Student: The target is an ATP-binding protein from Mycobacterium, possibly just one domain of it. Its largely helical site mixes small alanines and greasy side chains with charges of both signs. How does a minibinder cover the nonpolar patches while giving the charged groups suitable partners?

Target sequence: MTAVSHSHTPTTSLRRVGLADPLTAAGLRHDLGYWLQRVVTPPISATRYADILCSVNEALANCAEHAYDKQPVPGAITLQATYDADRHTVRVCVADHGAWRPPVSDGDDLRGRGLALMQALADRCTVERHPEGTMICLDYDTSPD

Starting binder sequence: SLEEILEEAAEILMRAIMETKRRIREADEALEEDEDDEEAEEIIEILDPILDILLTLYFIVNMARFINRNQ

Computed backbone of the complex, before any changes:
């Protein structure tokens, strides 16, 4: 089922770009939360809202680490969100534009725990790692029950 | 050590985040049973900004851990 313009609410997408630092990341998450409450109909449940913010916070952290690691100044991260009212689906994608590099240290238990958290809280989690950067996309079913 | 302190802080914050989410879920379930449950609505109103603060702190601690390990 593809979104069509005549079933579309006024603002069904969000795009924000910011630097990979904690204050900017908190702002991106805040903008997403505000957007969710404005566009999802019927209103998103408090449970799904918390799940989205938690999992997106992990995605932002992962992308910020990659963008920060390669540069003398923080790199950029992009947050994109879409709402498909016909399918009751929210998709949030977080991307960094820094060059990918494997972690220098041994495995990061927190980073692995973060992926597991995203996979547990989102209905679908897709991670694409490329030399140009990493993109994490999270899908959520927002159907009322 | 700084690494150990930051690791413990991250674990405490994650536990607090998960407990906050659990209480939000319980309040949300109460609203499913009674959409006019004012106590459940108040719980969510209080816990939403708390979750936001916890998530911000968790992000800060994780960035600090990353920076510390890569110096």
């Amino acid at each position: 089922m593809t979104a069509v313009s005549h079933s579309h609410t006024p603002t069904t997408s969000l795009r924000r770009v910011g630097l990979a630092d904690p204050l900017t990341a908190a702002g991106l998450r805040h903008d997403l939360g505000y957007w969710l409450q404005r566009v999802v109909t019927p209103p998103i449940s408090a449970t799904r809202y918390a799940d989205i913010l938690c999992s997106v916070n992990e995605a932002l952290a992962n992308c910020a680490e990659h963008a920060y690691d390669k540069q003398p100044v923080p790199g950029a991260i992009t947050l994109q969100a879409t709402y498909d009212a016909d399918r009751h689906t929210v998709r949030v994608c977080v991307a960094d534009h820094g060059a990918w590099r494997p972690p220098v240290s041994d495995g990061d238990d927190l980073r692995g725990r973060g992926l597991a958290l995203m996979q547990a809280l989102a209905d679908r989690c897709t991670v694409e790692r490329h030399p140009e950067g990493t993109m994490i996309c999270l899908d959520y079913d927002t159907s009322p029950d | 050590s700084l690494e150990e302190i930051l690791e413990e802080a991250a674990e405490i914050l994650m536990r607090a985040i998960m407990e906050t989410k659990r209480r939000i879920r319980e309040a949300d379930e109460a609203l499913e049973e009674d959409e006019d449950d004012e106590e459940a609505e108040e719980i969510i109103e209080i816990l939403d900004p708390i979750l936001d603060i916890l998530l911000t702190l968790y992000f800060i601690v994780n960035m600090a851990r990353f920076i510390n390990r890569n110096q």

Tutor: We can follow that through successive changes, each judged against the working design, the best one up to that point. All structures and binding outcomes here are computer predictions, not measurements.

The binder starts with two helices against the target. Helix 1 reaches the target's A46, T47, D51 and L117. Helix 2 runs from the target's A46 past R29 and P22 to E65 and Y68.

Student: What happens with K21R and R25K, both in helix 1?

Tutor: Predicted binding is far weaker. The binder's K21 originally forms a salt bridge with the target's D51 and lies against C54 and L121, while its R25 rests on the target's T47. Now the binder sits differently, with R21 hydrogen bonding to the target's Q37 and touching Y49, and K25 also beside Q37. Both swaps preserve charge, so shape may matter, but we cannot separate their effects.

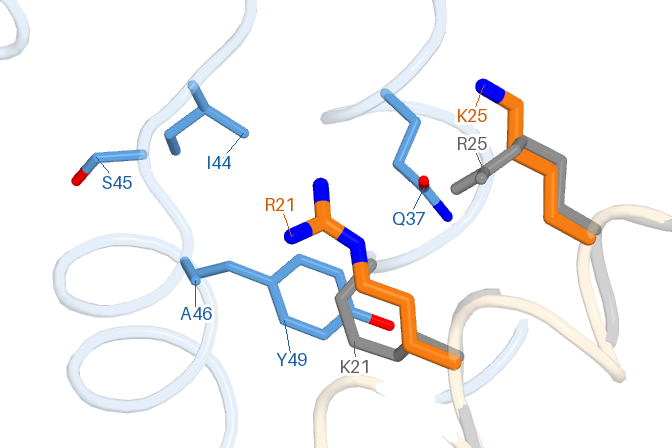
K21R and R25K near the target's Q37 and Y49, with the old binder laid onto the new pose, old side chains gray, new ones orange and target residues blue. Here and below, any dashes link polar atoms that lie close in one sampled model; the text goes by what most predictions agree on, which may be fewer bonds.

Student: And D28E, further along helix 1?

Tutor: That is a large predicted loss. The binder's D28 touches the target's A46 and hydrogen bonds to T47, including its backbone. The longer glutamate keeps these interactions, reaches S45 and adds a bond to the A46 backbone. Elsewhere, the binder's M63 trades the target's E65 for P22. The contacts do not explain so large a drop.

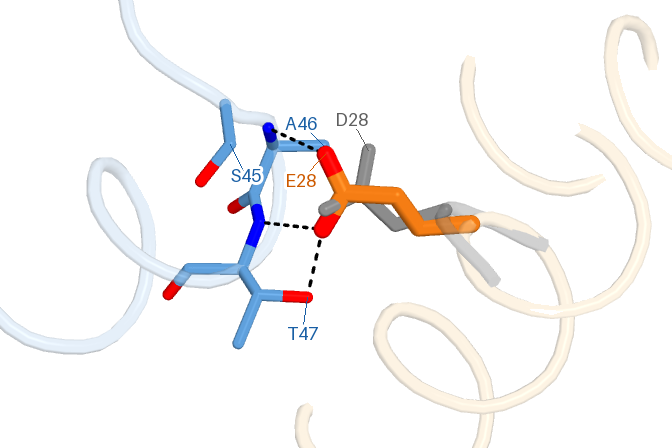
D28E beside the target's S45, A46 and T47.

Student: What about I44R with F66R, toward opposite ends of helix 2?

Tutor: This design ranks far worse. In the starting design, the binder's I44 covers the target's A46, and its F66 lies against the target's E65 and D69. The new binder cannot be placed reliably, so the arginines have no trustworthy contacts. A charge replacing a nonpolar contact with alanine could be costly, though either change might be responsible.

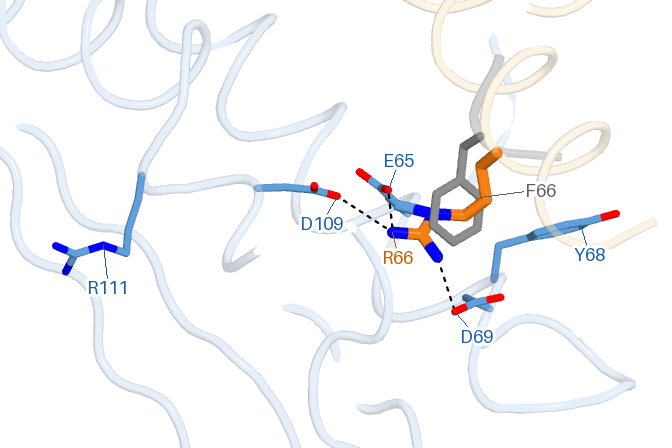
F66R with the target's E65, Y68 and D69.

Student: Suppose D28E is combined with N62R in helix 2?

Tutor: The pair gives a better predicted binder and becomes the working design. The binder's E28 again bonds to the backbone of the target's A46 and T47. The binder's N62 only grazed the target's E58 and E65, whereas R62 forms salt bridges with both and hydrogen bonds to the target's own N62. A long, positive side chain suits those acids. Since D28E alone fares badly, the arginine probably drives the gain, although it is not tested alone.

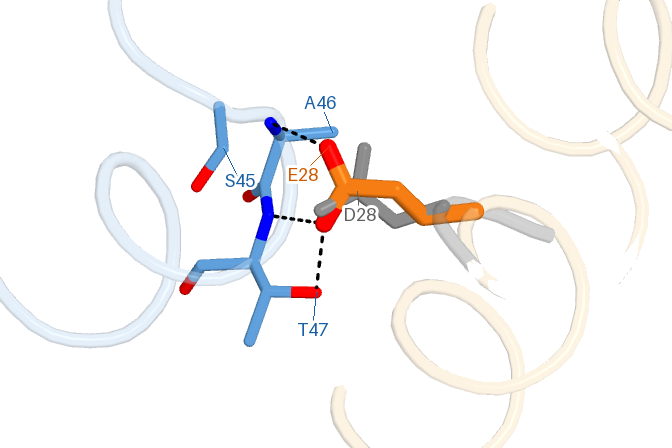
D28E with the target's S45, A46 and T47.

Student: How does R62H compare with that?

Tutor: Predicted binding is weaker, so the arginine stays. Histidine touches the target's A61 and hydrogen bonds to E65, but both salt bridges disappear. It is shorter and usually neutral, which supports the inference that this position benefits from reach and positive charge.

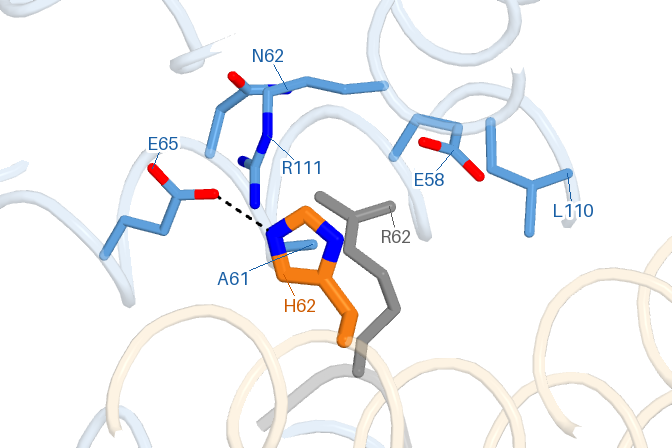
R62H among the target's E58, A61, N62 and E65.

Student: What comes of K21R together with E41A in helix 2?

Tutor: It is a far poorer predicted binder. The binding arrangement shifts, and R21 meets the target's G33, Y34 and Y49 in place of D51, C54 and L121. Binder position 41 has no consistent contact as either glutamate or alanine. Both designs containing K21R are displaced, suggesting that slender lysine fits where arginine's broad tip does not, though each includes another change.

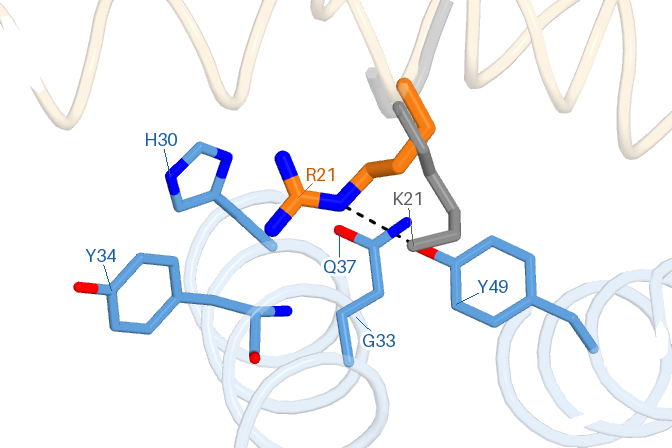
K21R near the target's G33, Y34 and Y49, with the old binder laid onto the new pose.

Student: And D48L, in helix 2?

Tutor: That brings a predicted gain, and it joins D28E and N62R in the working design. The binder's D48 had no lasting partner, but leucine settles against the target's Y49. Covering an aromatic ring with a nonpolar side chain is a plausible source of the gain. Farther away, the binder's R65 picks up a salt bridge with the target's D108, while some contacts lapse, including that of the binder's I67 with the target's Y68.

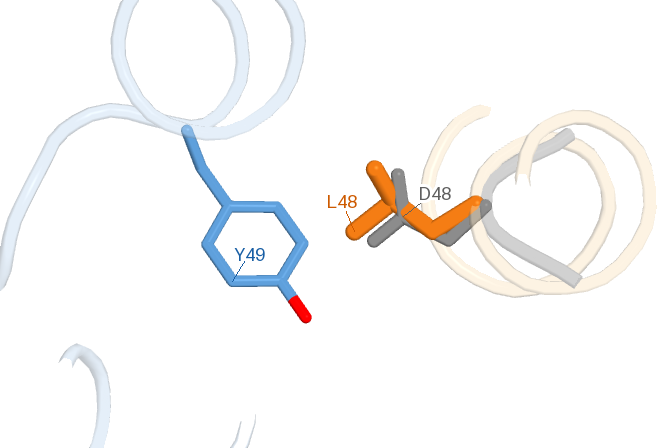
D48L next to the target's Y49.

Student: What does E28A do?

Tutor: Predicted binding is essentially unchanged, and the working design keeps E28. Alanine gives up the hydrogen bonds to the target's A46 and T47 and only brushes those residues. The bonds look useful, but their net value appears small here, perhaps because water serves these groups equally well. The binder's R65 also loses its bridge to the target's D108.

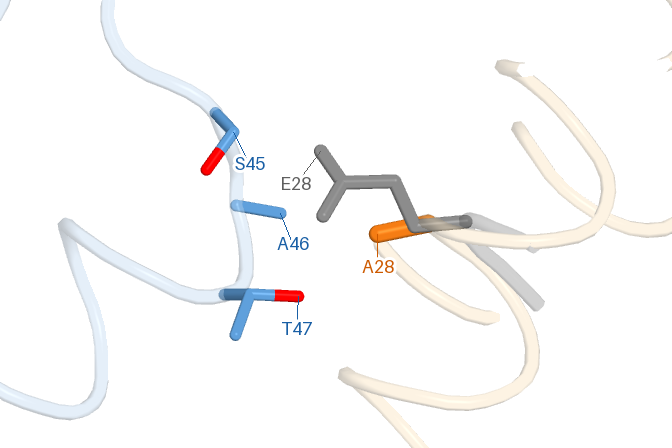
E28A beside the target's S45, A46 and T47.

Student: How about F66Y?

Tutor: It ranks about level, so F66 remains. Phenylalanine rests against the target's E65 and D69. Tyrosine keeps the E65 contact and hydrogen bonds to its backbone and to D69. A hydroxyl is a reasonable partner for an acid, yet it brings no evident advantage.

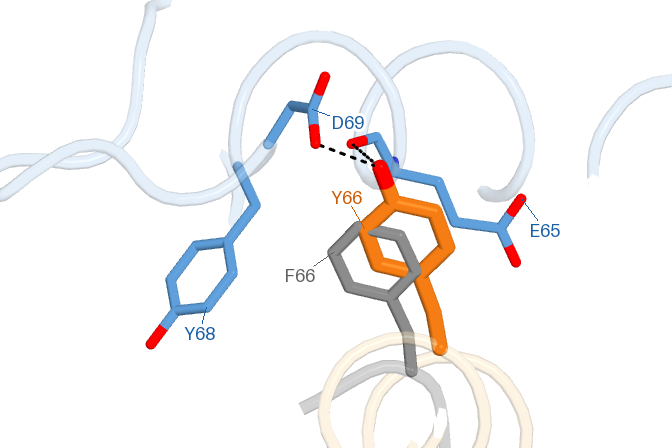
F66Y with the target's E65, Y68 and D69.

Student: And M63H, also in helix 2?

Tutor: There is no clear predicted gain or loss, and the change is not kept. The binder's methionine spans the target's P22, A64 and Y68, while histidine retains only P22. Flexible, nonpolar methionine looks suited to that patch, but covering all of it seems optional.

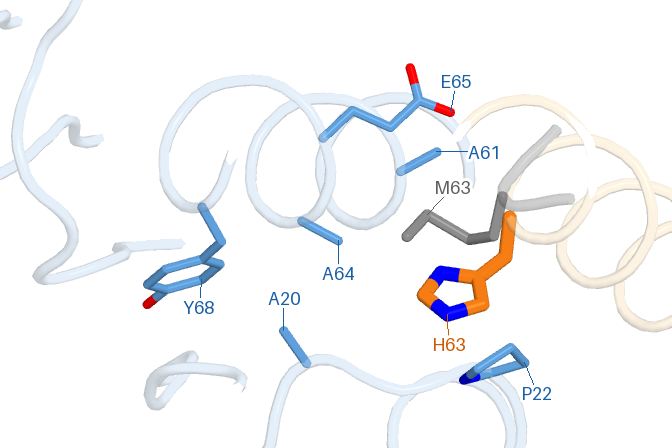
M63H near the target's P22, A64 and Y68.

Student: What if position 48 is shortened, with L48V?

Tutor: The ranking hardly moves, and leucine stays. Valine still reaches the target's Y49, consistent with a preference for nonpolar contact that does not demand leucine's exact shape. The bridge between the binder's R65 and the target's D108 again disappears without apparent cost.

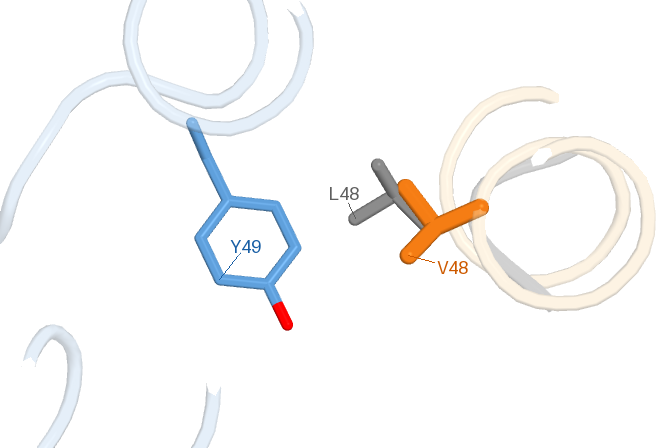
L48V against the target's Y49.

Student: What about L55M, midway along helix 2?

Tutor: It is an equally good predicted binder, so the working design stands. Like leucine, methionine sits among the target's R29, L53, C54 and N57, and the backbone hydrogen bond involving N57 persists. Either greasy side chain appears able to cover this patch. A new bond from the binder's Y58 to the target's E58 brings no net gain.

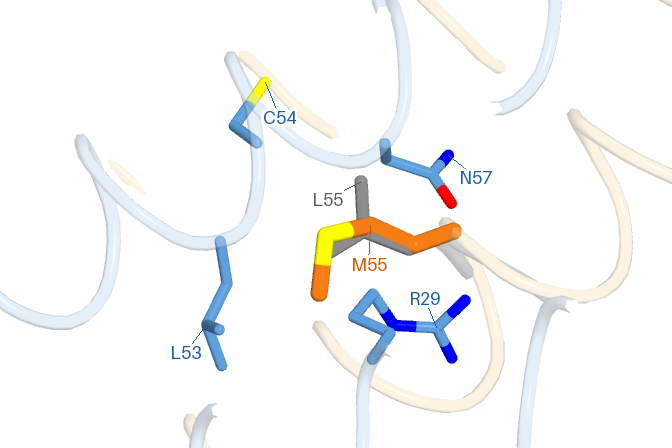
L55M among the target's R29, L53, C54 and N57.

Student: How do I24R and E28W fare together in helix 1?

Tutor: They rank worse and are dropped. The binder's I24 sits against the target's A46, whereas arginine only skims A46, Y49 and A50. Tryptophan at 28 touches the target's S45 and A46 but lacks glutamate's hydrogen bonds. Since E28A tolerates losing those bonds, the likelier causes are tryptophan's bulk or a charge replacing the isoleucine. This pair cannot distinguish them.

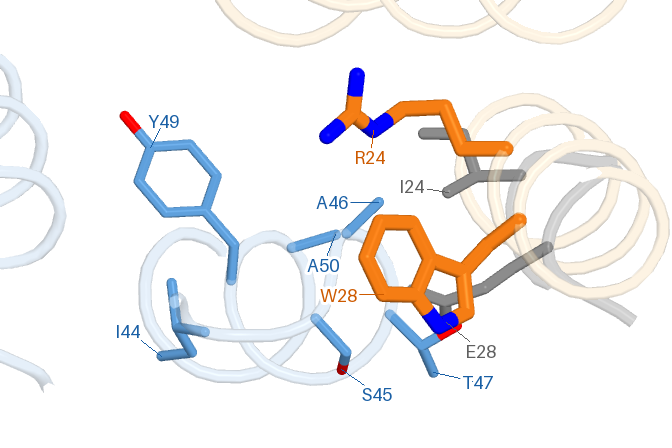
I24R and E28W around the target's S45, A46, T47, Y49 and A50.

Student: And F66R by itself?

Tutor: Predicted binding holds about steady, and F66 is retained. Arginine touches the target's E65, loses D69 and forms no salt bridge with either. Nearby acids evidently do not guarantee a benefit from positive charge. This also makes I44R the likelier culprit in the earlier pair, although the working design has changed since then.

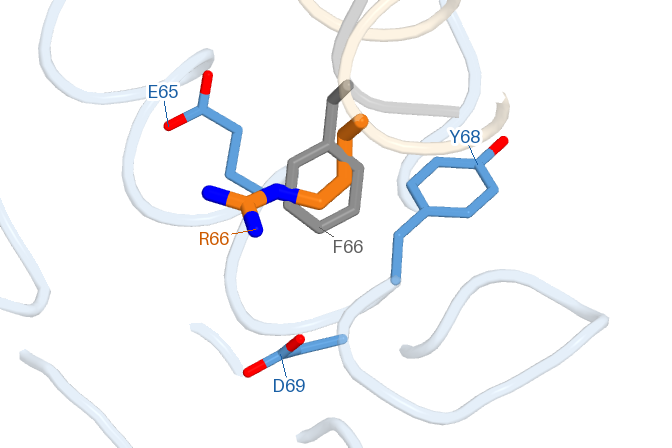
F66R beside the target's E65, Y68 and D69.

Student: What follows from L48F with Y58Q, both in helix 2?

Tutor: The design ranks much the same, and neither change carries forward. Phenylalanine extends the Y49 contact to the target's A46, A50 and L53. Glutamine hydrogen bonds to the target's N57, which tyrosine only grazed. Meanwhile, the binder's M14 and M18 leave the target's L117, and its K21 leaves L121. Gains along helix 2 may be offset by losses along helix 1.

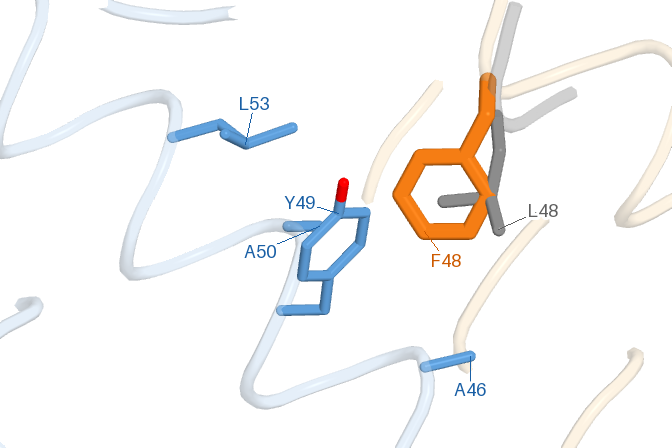
L48F among the target's A46, Y49, A50 and L53.

Student: And R25A with L55F, one in each helix?

Tutor: Predicted binding is comparable, leaving the working design as it is. Alanine gives up most of arginine's contact with the target's T47. Phenylalanine keeps leucine's partners, the target's R29, L53, C54 and N57. Position 55 seems to accept varied nonpolar shapes and R25 seems dispensable, unless the two effects cancel.

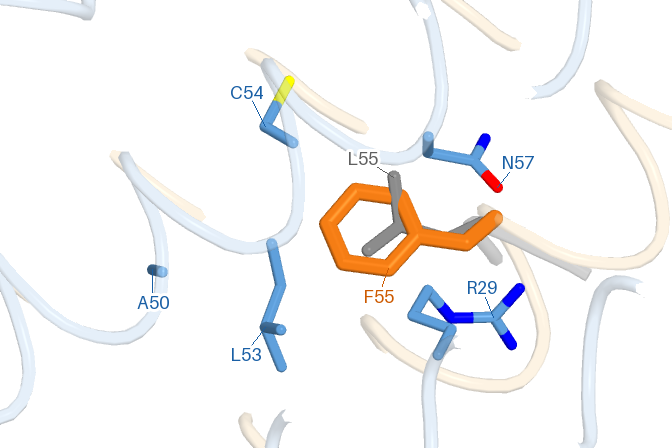
L55F among the target's R29, L53, C54 and N57.

Student: What does F66H give?

Tutor: No appreciable change in predicted binding, so it is not adopted. Histidine stays against the target's E65 and, like tyrosine, hydrogen bonds to its backbone and to D69. The binder's N70 also bonds to D69, while its R62 and R65 lose some contacts. Again, extra polar bonds at this end yield no net benefit.

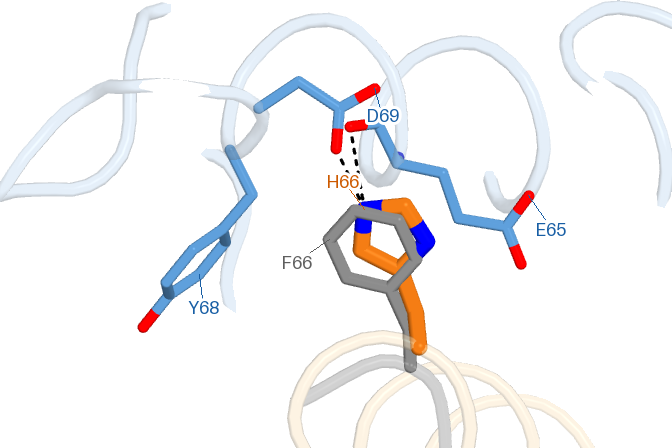
F66H with the target's E65, Y68 and D69.

Student: How about I24V in helix 1 with R65Y in helix 2?

Tutor: That ranks on a par with the working design, which stays. Valine preserves isoleucine's contact with the target's A46. Tyrosine exchanges the salt bridge to the target's D108 for contact with L110, and the binder's E11 gains a bridge to the target's R113. A smaller branched residue seems adequate at 24, and the D108 bridge again looks optional.

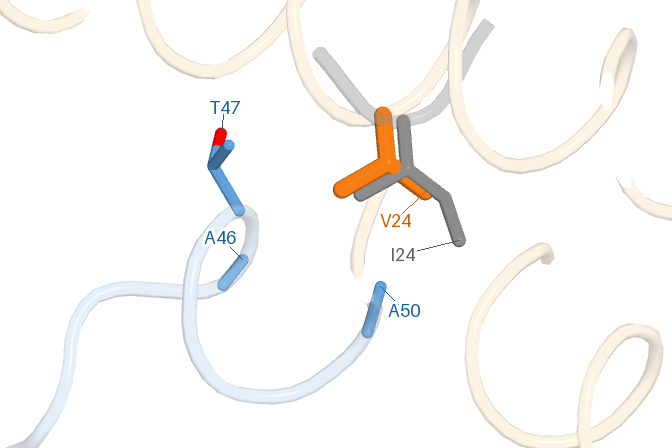
I24V near the target's A46, T47 and A50.

Student: And I24F with F66W?

Tutor: Predicted binding is much weaker, and both are discarded. Phenylalanine at 24 reaches the target's A50 as well as A46. Tryptophan keeps the target's E65 and D69 and bonds to the E65 backbone. However, the binder's I44 loses the target's A46, its R25 loses T47, and its R62 loses A61. The ring at 24 may crowd its neighbors away from the target. Position 66 accepts several other residues, but tryptophan is larger still and cannot be cleared.

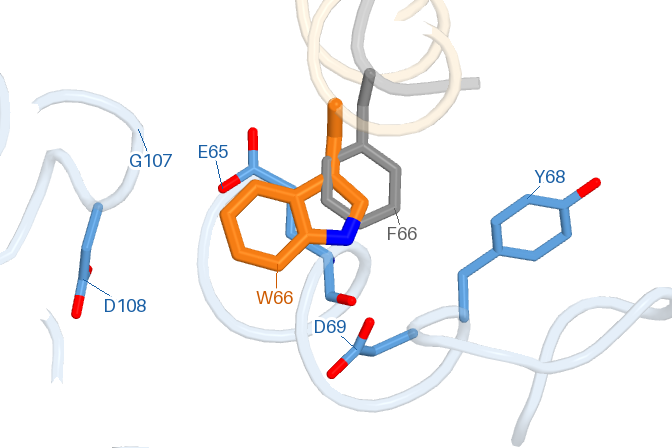
F66W with the target's E65, Y68 and D69.

Student: Which design comes out best overall?

Tutor: The one carrying D28E, D48L and N62R. It is a far better predicted binder than the start, and its interface is modelled with confidence.

Final binder sequence: SLEEILEEAAEILMRAIMETKRRIREAEEALEEDEDDEEAEEIIEILLPILDILLTLYFIVRMARFINRNQ

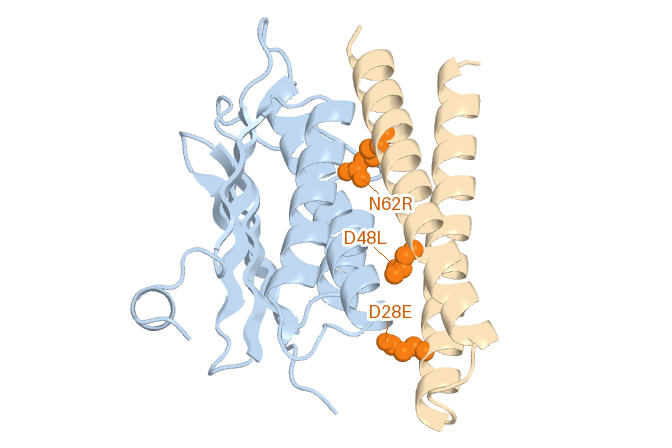
The whole final complex, with the target pale blue, the binder pale orange and side chains that differ from the start as orange spheres.

Student: So what does this target want from a binder?

Tutor: The predictions most clearly favor arginine at binder position 62, bridging the target's E58 and E65, and a nonpolar residue at 48 against the target's Y49. They also favor keeping lysine at 21 for the target's D51, and modest, branched nonpolar residues at 24 and 44 around the target's A46, though that evidence comes from paired changes.

In the middle of the interface, binder position 55 takes leucine, methionine or phenylalanine. The binder's D52 and T56 engage the target's R29, and its F59 and I60 cover the patch around the target's P22, but these are never varied, so their importance is inferred from structure alone. Binder positions 25, 63, 65 and 66 look more forgiving, and 28 accepts alanine as readily as glutamate.

The predictions argue against histidine at 62, aspartate at 48 and D28E on its own. With less certainty, they disfavor arginine at 21, 24 or 44, large rings at 24 or 28, and tryptophan at 66. They favor a matched charge and a covered nonpolar patch over simply adding hydrogen bonds.